# Substitutions in a minibinder against allophanate hydrolase 2 subunit 1

The target was allophanate hydrolase 2 subunit 1 from Moritella, possibly a single domain of it.

Target sequence: MQYQLDMIGYDAIMIRFTDTDNTQLLPVIYTLNQQLKSAPNLSTVIIDIIPSYQTLLVSFNILNMEQHQLADKLHAYVKRLLNTASPKSNHASPNTVNLITIPVCYHESLAPDLESLSQYSALSINDIIQIHSSTIYSCYAIGFMPNFAYLGDVDKRIQIPRHAKPKDQVAAGSLGIADNQTAIYPKSSPGGWQIIGQSPAALNTLSVGCQVKFSAISLDEFNRYDQKADA

Starting minibinder: MKKIKEIEFLIRKGNQLIILFILEDGKQLPPRSFIIKQSDDYSEMYKEIKKIVRDVYKEKGIKNGDPIKVINGPFFLDVSELLE

The two are predicted to dock like this:
Amino acid sequence: MQYQLDMIGYDAIMIRFTDTDNTQLLPVIYTLNQQLKSAPNLSTVIIDIIPSYQTLLVSFNILNMEQHQLADKLHAYVKRLLNTASPKSNHASPNTVNLITIPVCYHESLAPDLESLSQYSALSINDIIQIHSSTIYSCYAIGFMPNFAYLGDVDKRIQIPRHAKPKDQVAAGSLGIADNQTAIYPKSSPGGWQIIGQSPAALNTLSVGCQVKFSAISLDEFNRYDQKADA
Amino acid sequence: MKKIKEIEFLIRKGNQLIILFILEDGKQLPPRSFIIKQSDDYSEMYKEIKKIVRDVYKEKGIKNGDPIKVINGPFFLDVSELLE
Repeated sequence: MQYQLDMIGYDAIMIRFTDTDNTQLLPVIYTLNQQLKSAPNLSTVIIDIIPSYQTLLVSFNILNMEQHQLADKLHAYVKRLLNTASPKSNHASPNTVNLITIPVCYHESLAPDLESLSQYSALSINDIIQIHSSTIYSCYAIGFMPNFAYLGDVDKRIQIPRHAKPKDQVAAGSLGIADNQTAIYPKSSPGGWQIIGQSPAALNTLSVGCQVKFSAISLDEFNRYDQKADA
Repeated sequence: MKKIKEIEFLIRKGNQLIILFILEDGKQLPPRSFIIKQSDDYSEMYKEIKKIVRDVYKEKGIKNGDPIKVINGPFFLDVSELLE
């Protein structure tokens, strides 16, 4: 497993893995993130760690450590982690990443691209819903806007390219597919993902490494979510 | 002049959007960033992202027609505007 450190401005270092598949890399990135967050000798230095598909962005307090000194320490942590791949016999239980269940309504009134996906995939709408909602997804990145969590991998049978021309507005809560990725739009924005449903959940506080499953709900249940908030 | 292969988006603490430009040789350009303002509609942020990307292409003299991969970004970014 190969990696490099990139100096990002004066106040950050990017750890980038260069030769490893995303699915194999996610546990490594998650573990390294946890180790760096808990490192006693770095607790007053590191401000923030942002994991993504193949990277960790480490932001630090330049008043407490020079960038090259942090780089040396990060090298030591990465090399130690990579050198322990053989003995998985340590008794420290890897945490169970909490499975987060998100309600989604796939009713046609909230899913403008679902019929097109049915034709594209040659699957019934019910089969698409079963495939999409039965898959456990991992969060690989948060990007574009706050709380936009990139989840994957979508089952190959229901993968579809994004629209050639993005729509001017995609409603908040819309659930989309773009190739092997699925996500919920946390707020309204332009968008080109194929929209197959909508979540009534107002807040999706997801983090890289968490697991997500979608739970299909009826249109009646979807419409009652706002009534619960008012009660 | 090296070409951009990938554009990657990350959100840092304090709602700072970071845009990374990855060259064909795997090296990165200096990042671009801005603070995301809270909103119920992110159409203006989308326009700002497009402007930043176009400005980097112009500054580096990158020409139209080169394929790019967008990672964790607004997949609705109309890359054709960068083909001018």

All structures and effects described here were computed, and none was measured.

## Trial 1: E8Q+Q28K

E8Q+Q28K gave higher predicted affinity than the starting design and became the running best. On the binder's first strand, Glu8 had formed a salt bridge with target Arg16. Gln8 hydrogen-bonded to target Thr55 instead, while binder Glu6 took over the bridge. At binder loop position 28, lysine turned a hydrogen bond with target Asp6 into a salt bridge. The pair thus appeared to add polar interactions while keeping the arginine partnered.

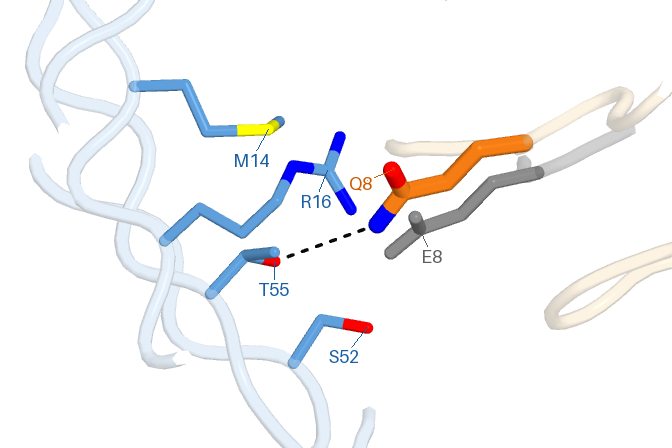
E8Q beside target Met14, Arg16, Ser52 and Thr55, with the old side chain gray, the new one orange and target residues blue. Only one of the repeated predictions is pictured each time, with dashes for its possible hydrogen bonds; some don't hold up in repeat predictions, and the text doesn't count them.

## Trial 2: Y57L+I71T

Y57L+I71T was strongly disfavored by the calculation. Binder helix position 57 made no consistent target contact with either side chain, and loop residue Ile71 had only grazed target Ser52, a contact threonine lacked. Elsewhere, binder Asp41 lost its hydrogen bond to target Ser188, and binder Tyr42 left target Met145. The smaller side chains may have disturbed the binder's own packing.

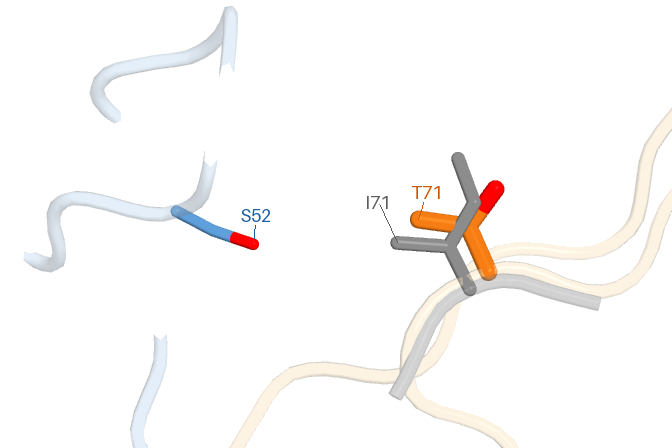
I71T near target Ser52.

## Trial 3: R12K+F76D

Predicted affinity was lower with R12K+F76D. Arg12, on the binder's first strand, had formed a salt bridge with target Asp11, hydrogen-bonded to Ser59 and rested against Leu57. Lys12 touched only target Ile50. In the binder's late loop, Asp76 met target Pro166, whereas Phe76 had brushed target Arg162. Losing the arginine's polar contacts may have contributed.

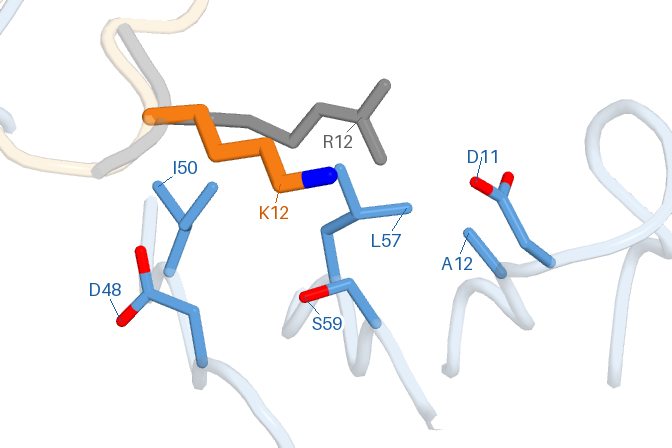
R12K among target Asp11, Ile50, Leu57 and Ser59.

## Trial 4: R12K+I71T+F76D

R12K+I71T+F76D also lowered predicted affinity. Binder Lys12 again traded the arginine's contacts for target Ile50, and binder Thr71 stood clear of the target. Binder Asp76 lay against target Pro166 and Gly191 and hydrogen-bonded to the Gly192 backbone, but these gains apparently did not offset the losses.

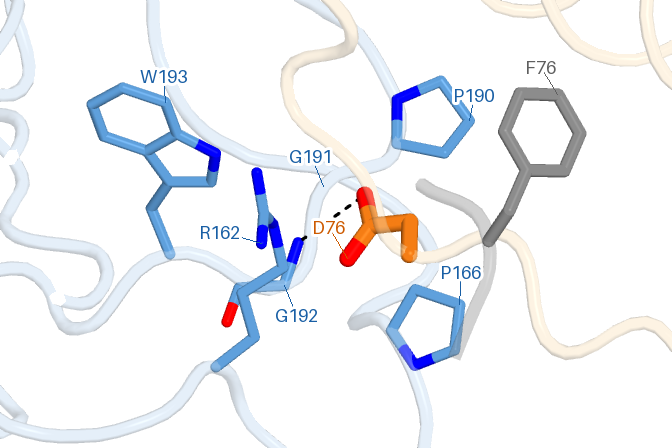
F76D near target Arg162, Pro166, Gly191 and Gly192.

## Trial 5: R12K+I71T

The calculation disfavored R12K+I71T, so F76D was not required for a decline. Binder Lys12 lay against target Asp48 and Ile50 without bridging to Asp11, and binder Thr71 only skimmed target Tyr53. The salt bridge from binder Glu6 to target Arg16 also disappeared, and binder Lys28 came close to that arginine, a potentially repulsive arrangement.

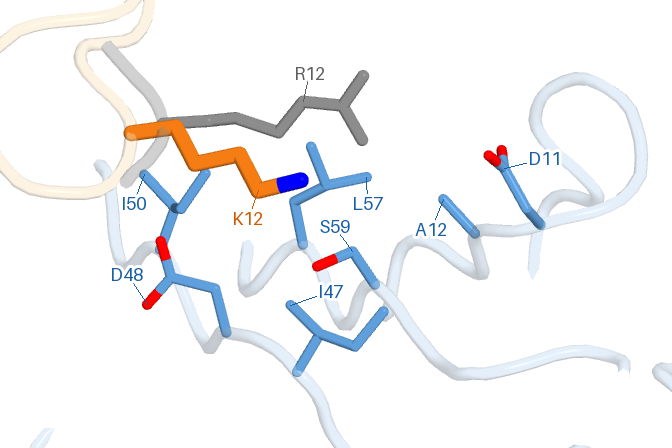
R12K with target Asp11, Asp48, Ile50 and Ser59.

## Trial 6: R12K+Q16L+L20I

R12K+Q16L+L20I left predicted affinity essentially unchanged, and the running best was retained. Binder Lys12 once more touched only target Ile50. On the binder's second strand, neither Gln16 nor Leu16 engaged the target, while Ile20 settled against target Ile8, which Leu20 had scarcely reached. Lysine at position 12 was therefore tolerable in some combinations, even without its salt bridge.

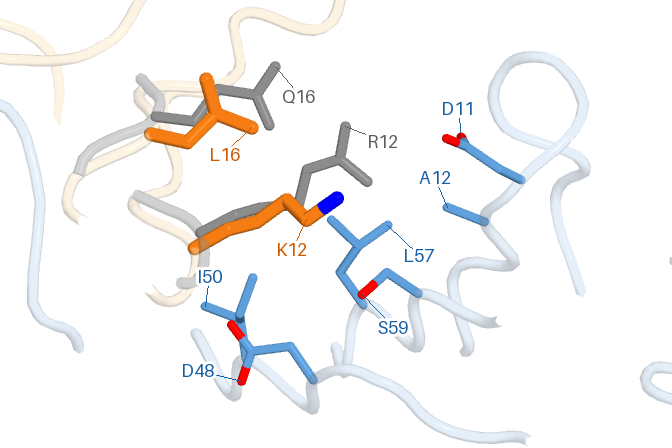
R12K and Q16L, with target Asp11, Ile50, Leu57 and Ser59.

## Trial 7: L10F+N72Y

With L10F+N72Y, predicted affinity fell. On the binder's first strand, Phe10 kept the leucine's contact with target Leu57 but exchanged Ile50 for Met14. Binder loop residue Asn72 had hydrogen-bonded to target Ser52 and, through its backbone, to Phe144 and Tyr150. Tyr72 kept only a contact with target Tyr53. Binder Glu6 and Gln8 also lost their polar contacts, suggesting that the added bulk displaced the binder.

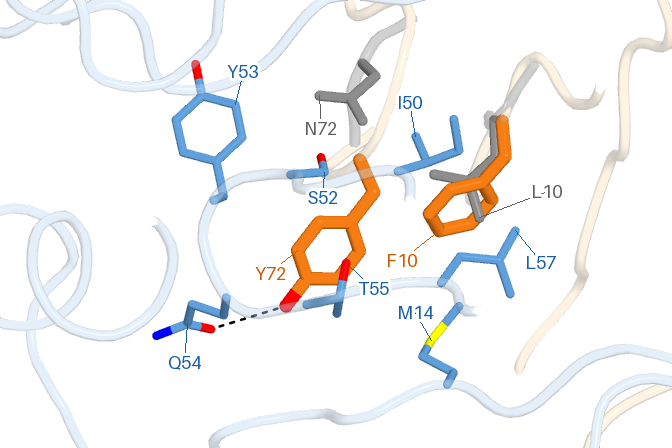
N72Y and L10F near target Met14, Ile50, Ser52, Tyr53 and Leu57, with the old binder laid onto the new pose.

## Trial 8: L17I+D40G

L17I+D40G produced a large drop in predicted affinity. On the binder's second strand, Ile17 made firmer contact with target Phe144 than leucine had. Gly40, however, lost both interactions of binder loop residue Asp40: a salt bridge with target Lys187 and a backbone hydrogen bond with Ser188. Binder Asp41 also released target Ser188. Removing a charge and adding flexibility plausibly loosened this loop, although D40G was not tested alone.

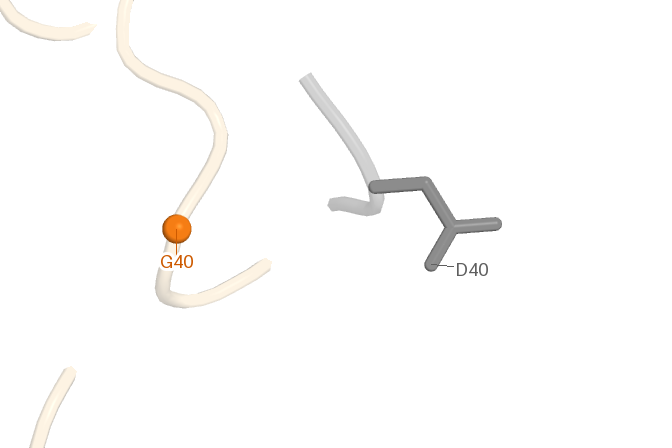
D40G, with the old binder laid onto the new pose and no target residue close enough to be drawn.

## Trial 9: K5D+I71T+F76D

K5D+I71T+F76D was disfavored by the calculation. Position 5, on the binder's first strand, stayed off the target, as did binder Thr71. Binder Asp76 gained a backbone hydrogen bond to target Arg162. The clearest loss was indirect: binder Ile11 moved from target Met145 and Pro146 toward Phe144, and binder Ile36 also left Pro146, possibly weakening the hydrophobic interface.

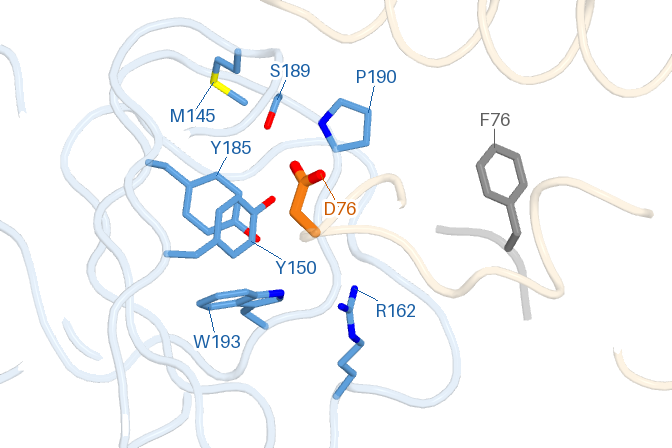
F76D near target Tyr150, Arg162, Pro190 and Trp193, with the old binder laid onto the new pose.

## Trial 10: K13D+P74G

Lower predicted affinity followed K13D+P74G. Binder loop position 13 kept its backbone hydrogen bond to target Asp48, but now placed a negative charge beside that acid. Binder Gly74 gained a backbone hydrogen bond to target Tyr150 while giving up the proline's contact with Phe144. Charge repulsion, lost packing and a more flexible loop were all possible causes.

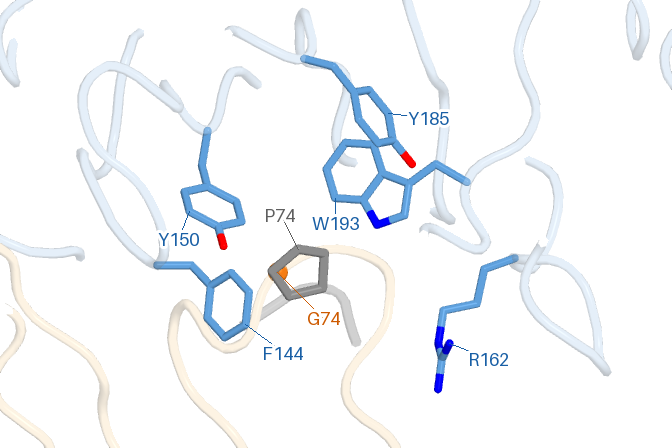
P74G near target Phe144, Tyr150 and Tyr185.

## Trial 11: R12K+Q16L+L23E

R12K+Q16L+L23E was favored by the calculation and became the running best, with all its substitutions carried forward. This time binder Lys12 kept the salt bridge with target Asp11. Binder Leu16 and Phe9 both came to rest against target Phe144, and binder Leu17 met target Ile8 and Leu57, while binder Lys13 left target Asp48. The broader hydrophobic contact offered a plausible explanation.

Position 23, on the binder's second strand, had no target contact before or after. Because this variant differed from that of trial 6 only at positions 20 and 23, keeping Leu20 or introducing Glu23 apparently mattered, though the contacts did not show how.

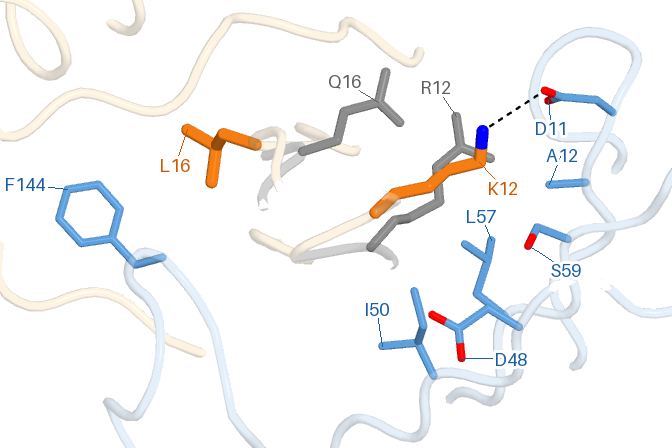
R12K and Q16L with target Asp11, Leu57, Ser59 and Phe144.

## Trial 12: F9R+K13E+L16F

F9R+K13E+L16F was heavily disfavored, and the calculation could not place the binder reliably, so new contacts could not be assigned. Binder Phe9 and Leu16 had both lain against target Phe144, and binder Lys13 had lightly touched target Ile47. A charge and a larger ring beside that hydrophobic residue may have disrupted the fit.

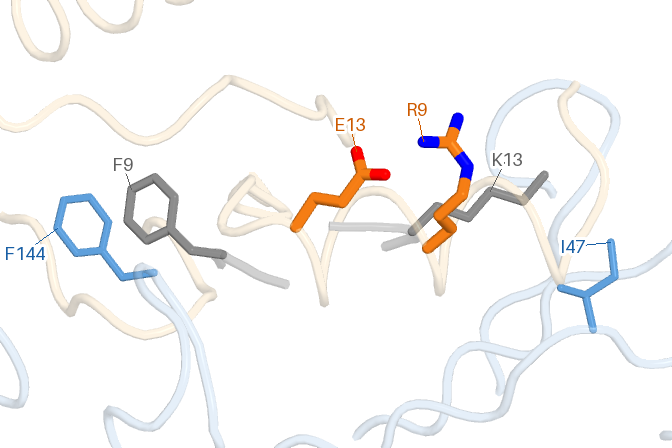
F9R and K13E near target Ile47 and Phe144, with the variant laid onto the earlier design's pose.

## Trial 13: K13E+I19A

Predicted affinity was about the same with K13E+I19A, which was not carried forward. Binder Glu13 approached the like-charged target Asp11, and on the binder's second strand Ala19 lost the isoleucine's contacts with target Ile8 and Met14. New contacts, including binder Ile11 with target Phe144, may have compensated. The result pointed toward F9R or L16F as the larger problem in trial 12.

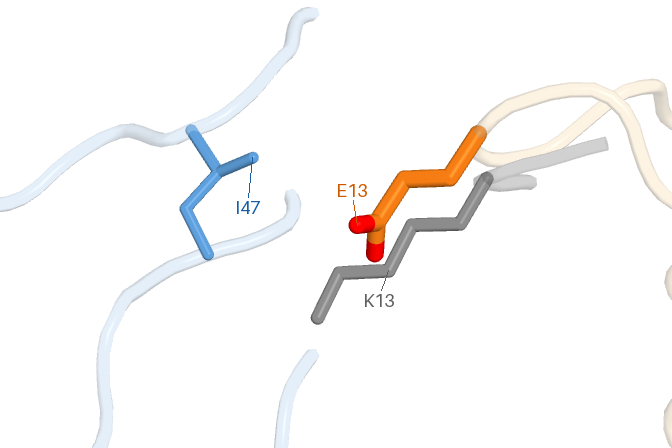
K13E near target Ile47.

## Trial 14: P31I+I71T+G73V

Predicted affinity was much lower with P31I+I71T+G73V, all in binder loops. Ile31 lost the proline's contact with target Asp6. In the running best, binder Ile71 lay against target Tyr53 and made a backbone hydrogen bond to Gln181; Thr71 did neither. Binder Val73 kept the glycine's backbone hydrogen bond to target Arg162 but lost that to Trp193. A branched side chain may have restricted a backbone shape available to glycine.

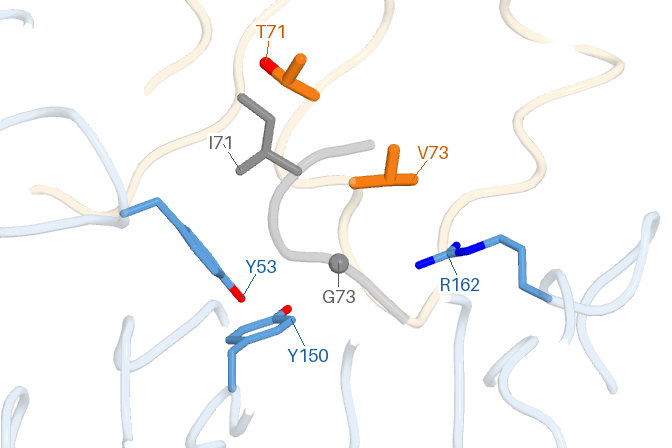
G73V and I71T near target Tyr53, Tyr150 and Arg162.

## Trial 15: L10F+L17F+F76L

The calculation disfavored L10F+L17F+F76L. Binder Phe10 and Phe17 preserved the leucines' contacts with target Ile8, Ile50 and Leu57, and Phe10 added Met14. Binder Leu76 made closer contact with target Arg162 than phenylalanine had. Contacts at the substituted sites did not explain the decline, but binder Phe21, Lys28 and Pro31 each lost a target partner, so the larger rings may have shifted the sheet.

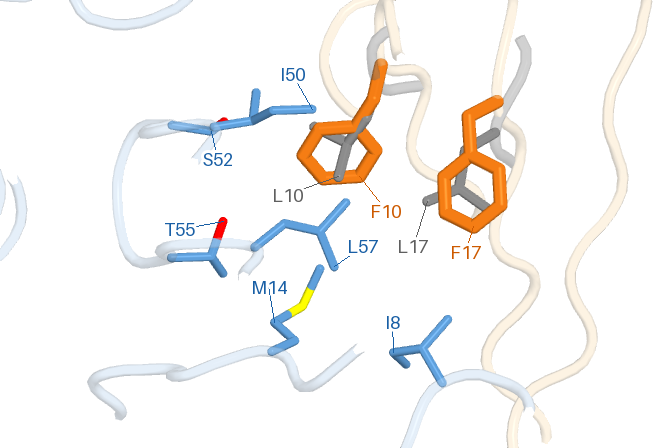
L10F and L17F with target Ile8, Met14, Ile50 and Leu57.

## Trial 16: F21D+N72L+P74I

F21D+N72L+P74I reduced predicted affinity. On the binder's second strand, Phe21 had rested against target Met14 and Arg16. Asp21 formed a salt bridge with that arginine but sat near target Asp6, also negative. Binder Leu72 and Ile74 kept their predecessors' contacts and added target Tyr53, Ala141 and Gly191, although binder Ile71 left Tyr53. Losing the aromatic ring may have outweighed the gains.

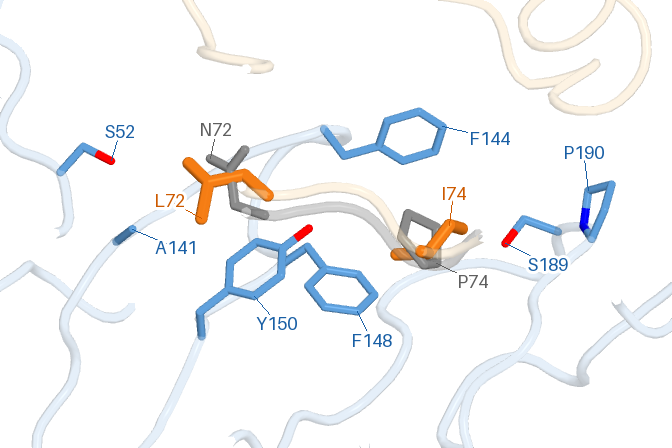
P74I and N72L near target Ala141, Phe144, Phe148 and Tyr150.

## Trial 17: F21N+S33D+F76Y

F21N+S33D+F76Y was likewise disfavored by the calculation. Binder Asn21 hydrogen-bonded to target Arg16 but lost contact with Met14. On the binder's third strand, Asp33 met target Ile8 and hydrogen-bonded to the Gly9 backbone, where serine had been marginal. Binder Tyr76 leaned on target Arg162. As in trial 16, a polar contact at position 21 seemed a poor exchange for hydrophobic packing, though accompanying substitutions left this uncertain.

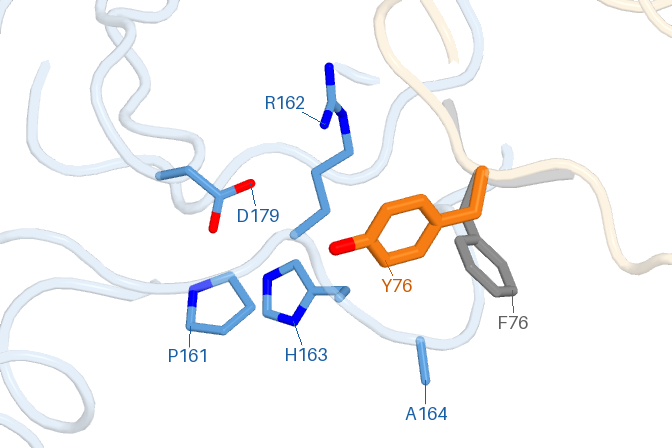
F76Y near target Arg162, His163 and Ala164.

## Trial 18: D40E+I71L+F75Y

D40E+I71L+F75Y lowered predicted affinity sharply. Binder Glu40 preserved the salt bridge with target Lys187, but binder Leu71 lost the contacts with target Tyr53 and Gln181. Binder Tyr75 lost the phenylalanine's packing against target Phe144 and its backbone hydrogen bond to Arg162. Binder Gly73 also lost its backbone hydrogen bonds, suggesting that this loop tolerated even conservative changes poorly.

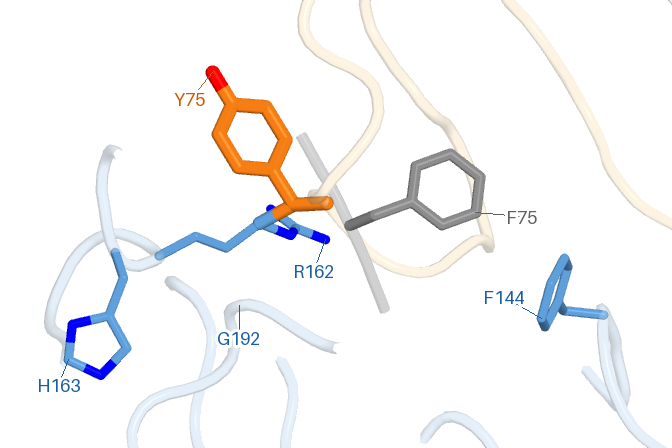
F75Y near target Phe144, Arg162 and Gly192.

## The final design

The best design overall came from trial 11 and carried E8Q+R12K+Q16L+L23E+Q28K. Its predicted affinity was much higher than that of the starting design, and its interface was modelled with confidence.

Final sequence: MKKIKEIQFLIKKGNLLIILFIEEDGKKLPPRSFIIKQSDDYSEMYKEIKKIVRDVYKEKGIKNGDPIKVINGPFFLDVSELLE

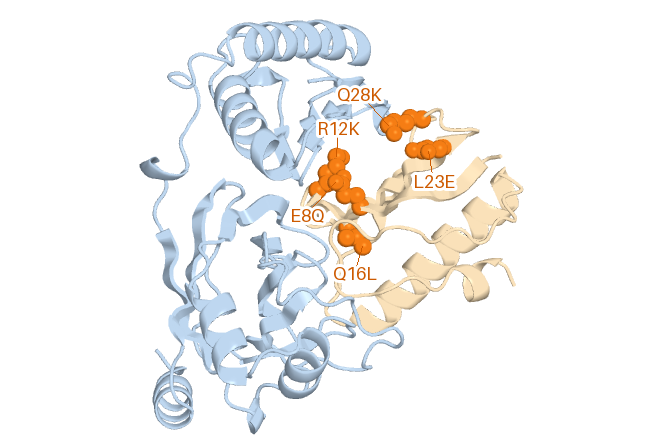
The whole final complex, with the target pale blue, the binder pale orange and side chains differing from the start as orange spheres.

## What the predictions favored

The predictions favored a hydrophobic cluster around target Phe144, supplied by binder Phe9, Leu16, Tyr42, Ile49, Pro74 and Phe75, with binder Ile11 against target Met145 and Pro146. A second patch, target Ile8, Met14, Ile50 and Leu57, was best matched by leucines at binder positions 10 and 17 and an aromatic ring at 21. Alanine at binder position 19 was tolerated in the one combination tried.

The favored polar contacts were binder Gln8 with target Ser52 and Thr55, a positive side chain at binder position 12 for target Asp11, and an acid at binder position 40 for target Lys187. Binder Lys28 was less clearly useful, since in the final model it had left target Asp6 and lay near the like-charged Arg16.

The binder loop from Ile71 to Phe75, whose backbone hydrogen-bonded to target Tyr150, Arg162, Gln181 and Gly192, among others, was best left intact: every variant altering it had lower predicted affinity. The predictions also argued against a charge at binder position 9, glycine at 40, bulkier residues at 10 and polar residues at 21. Because substitutions were always made in groups, these preferences were inferences from combinations.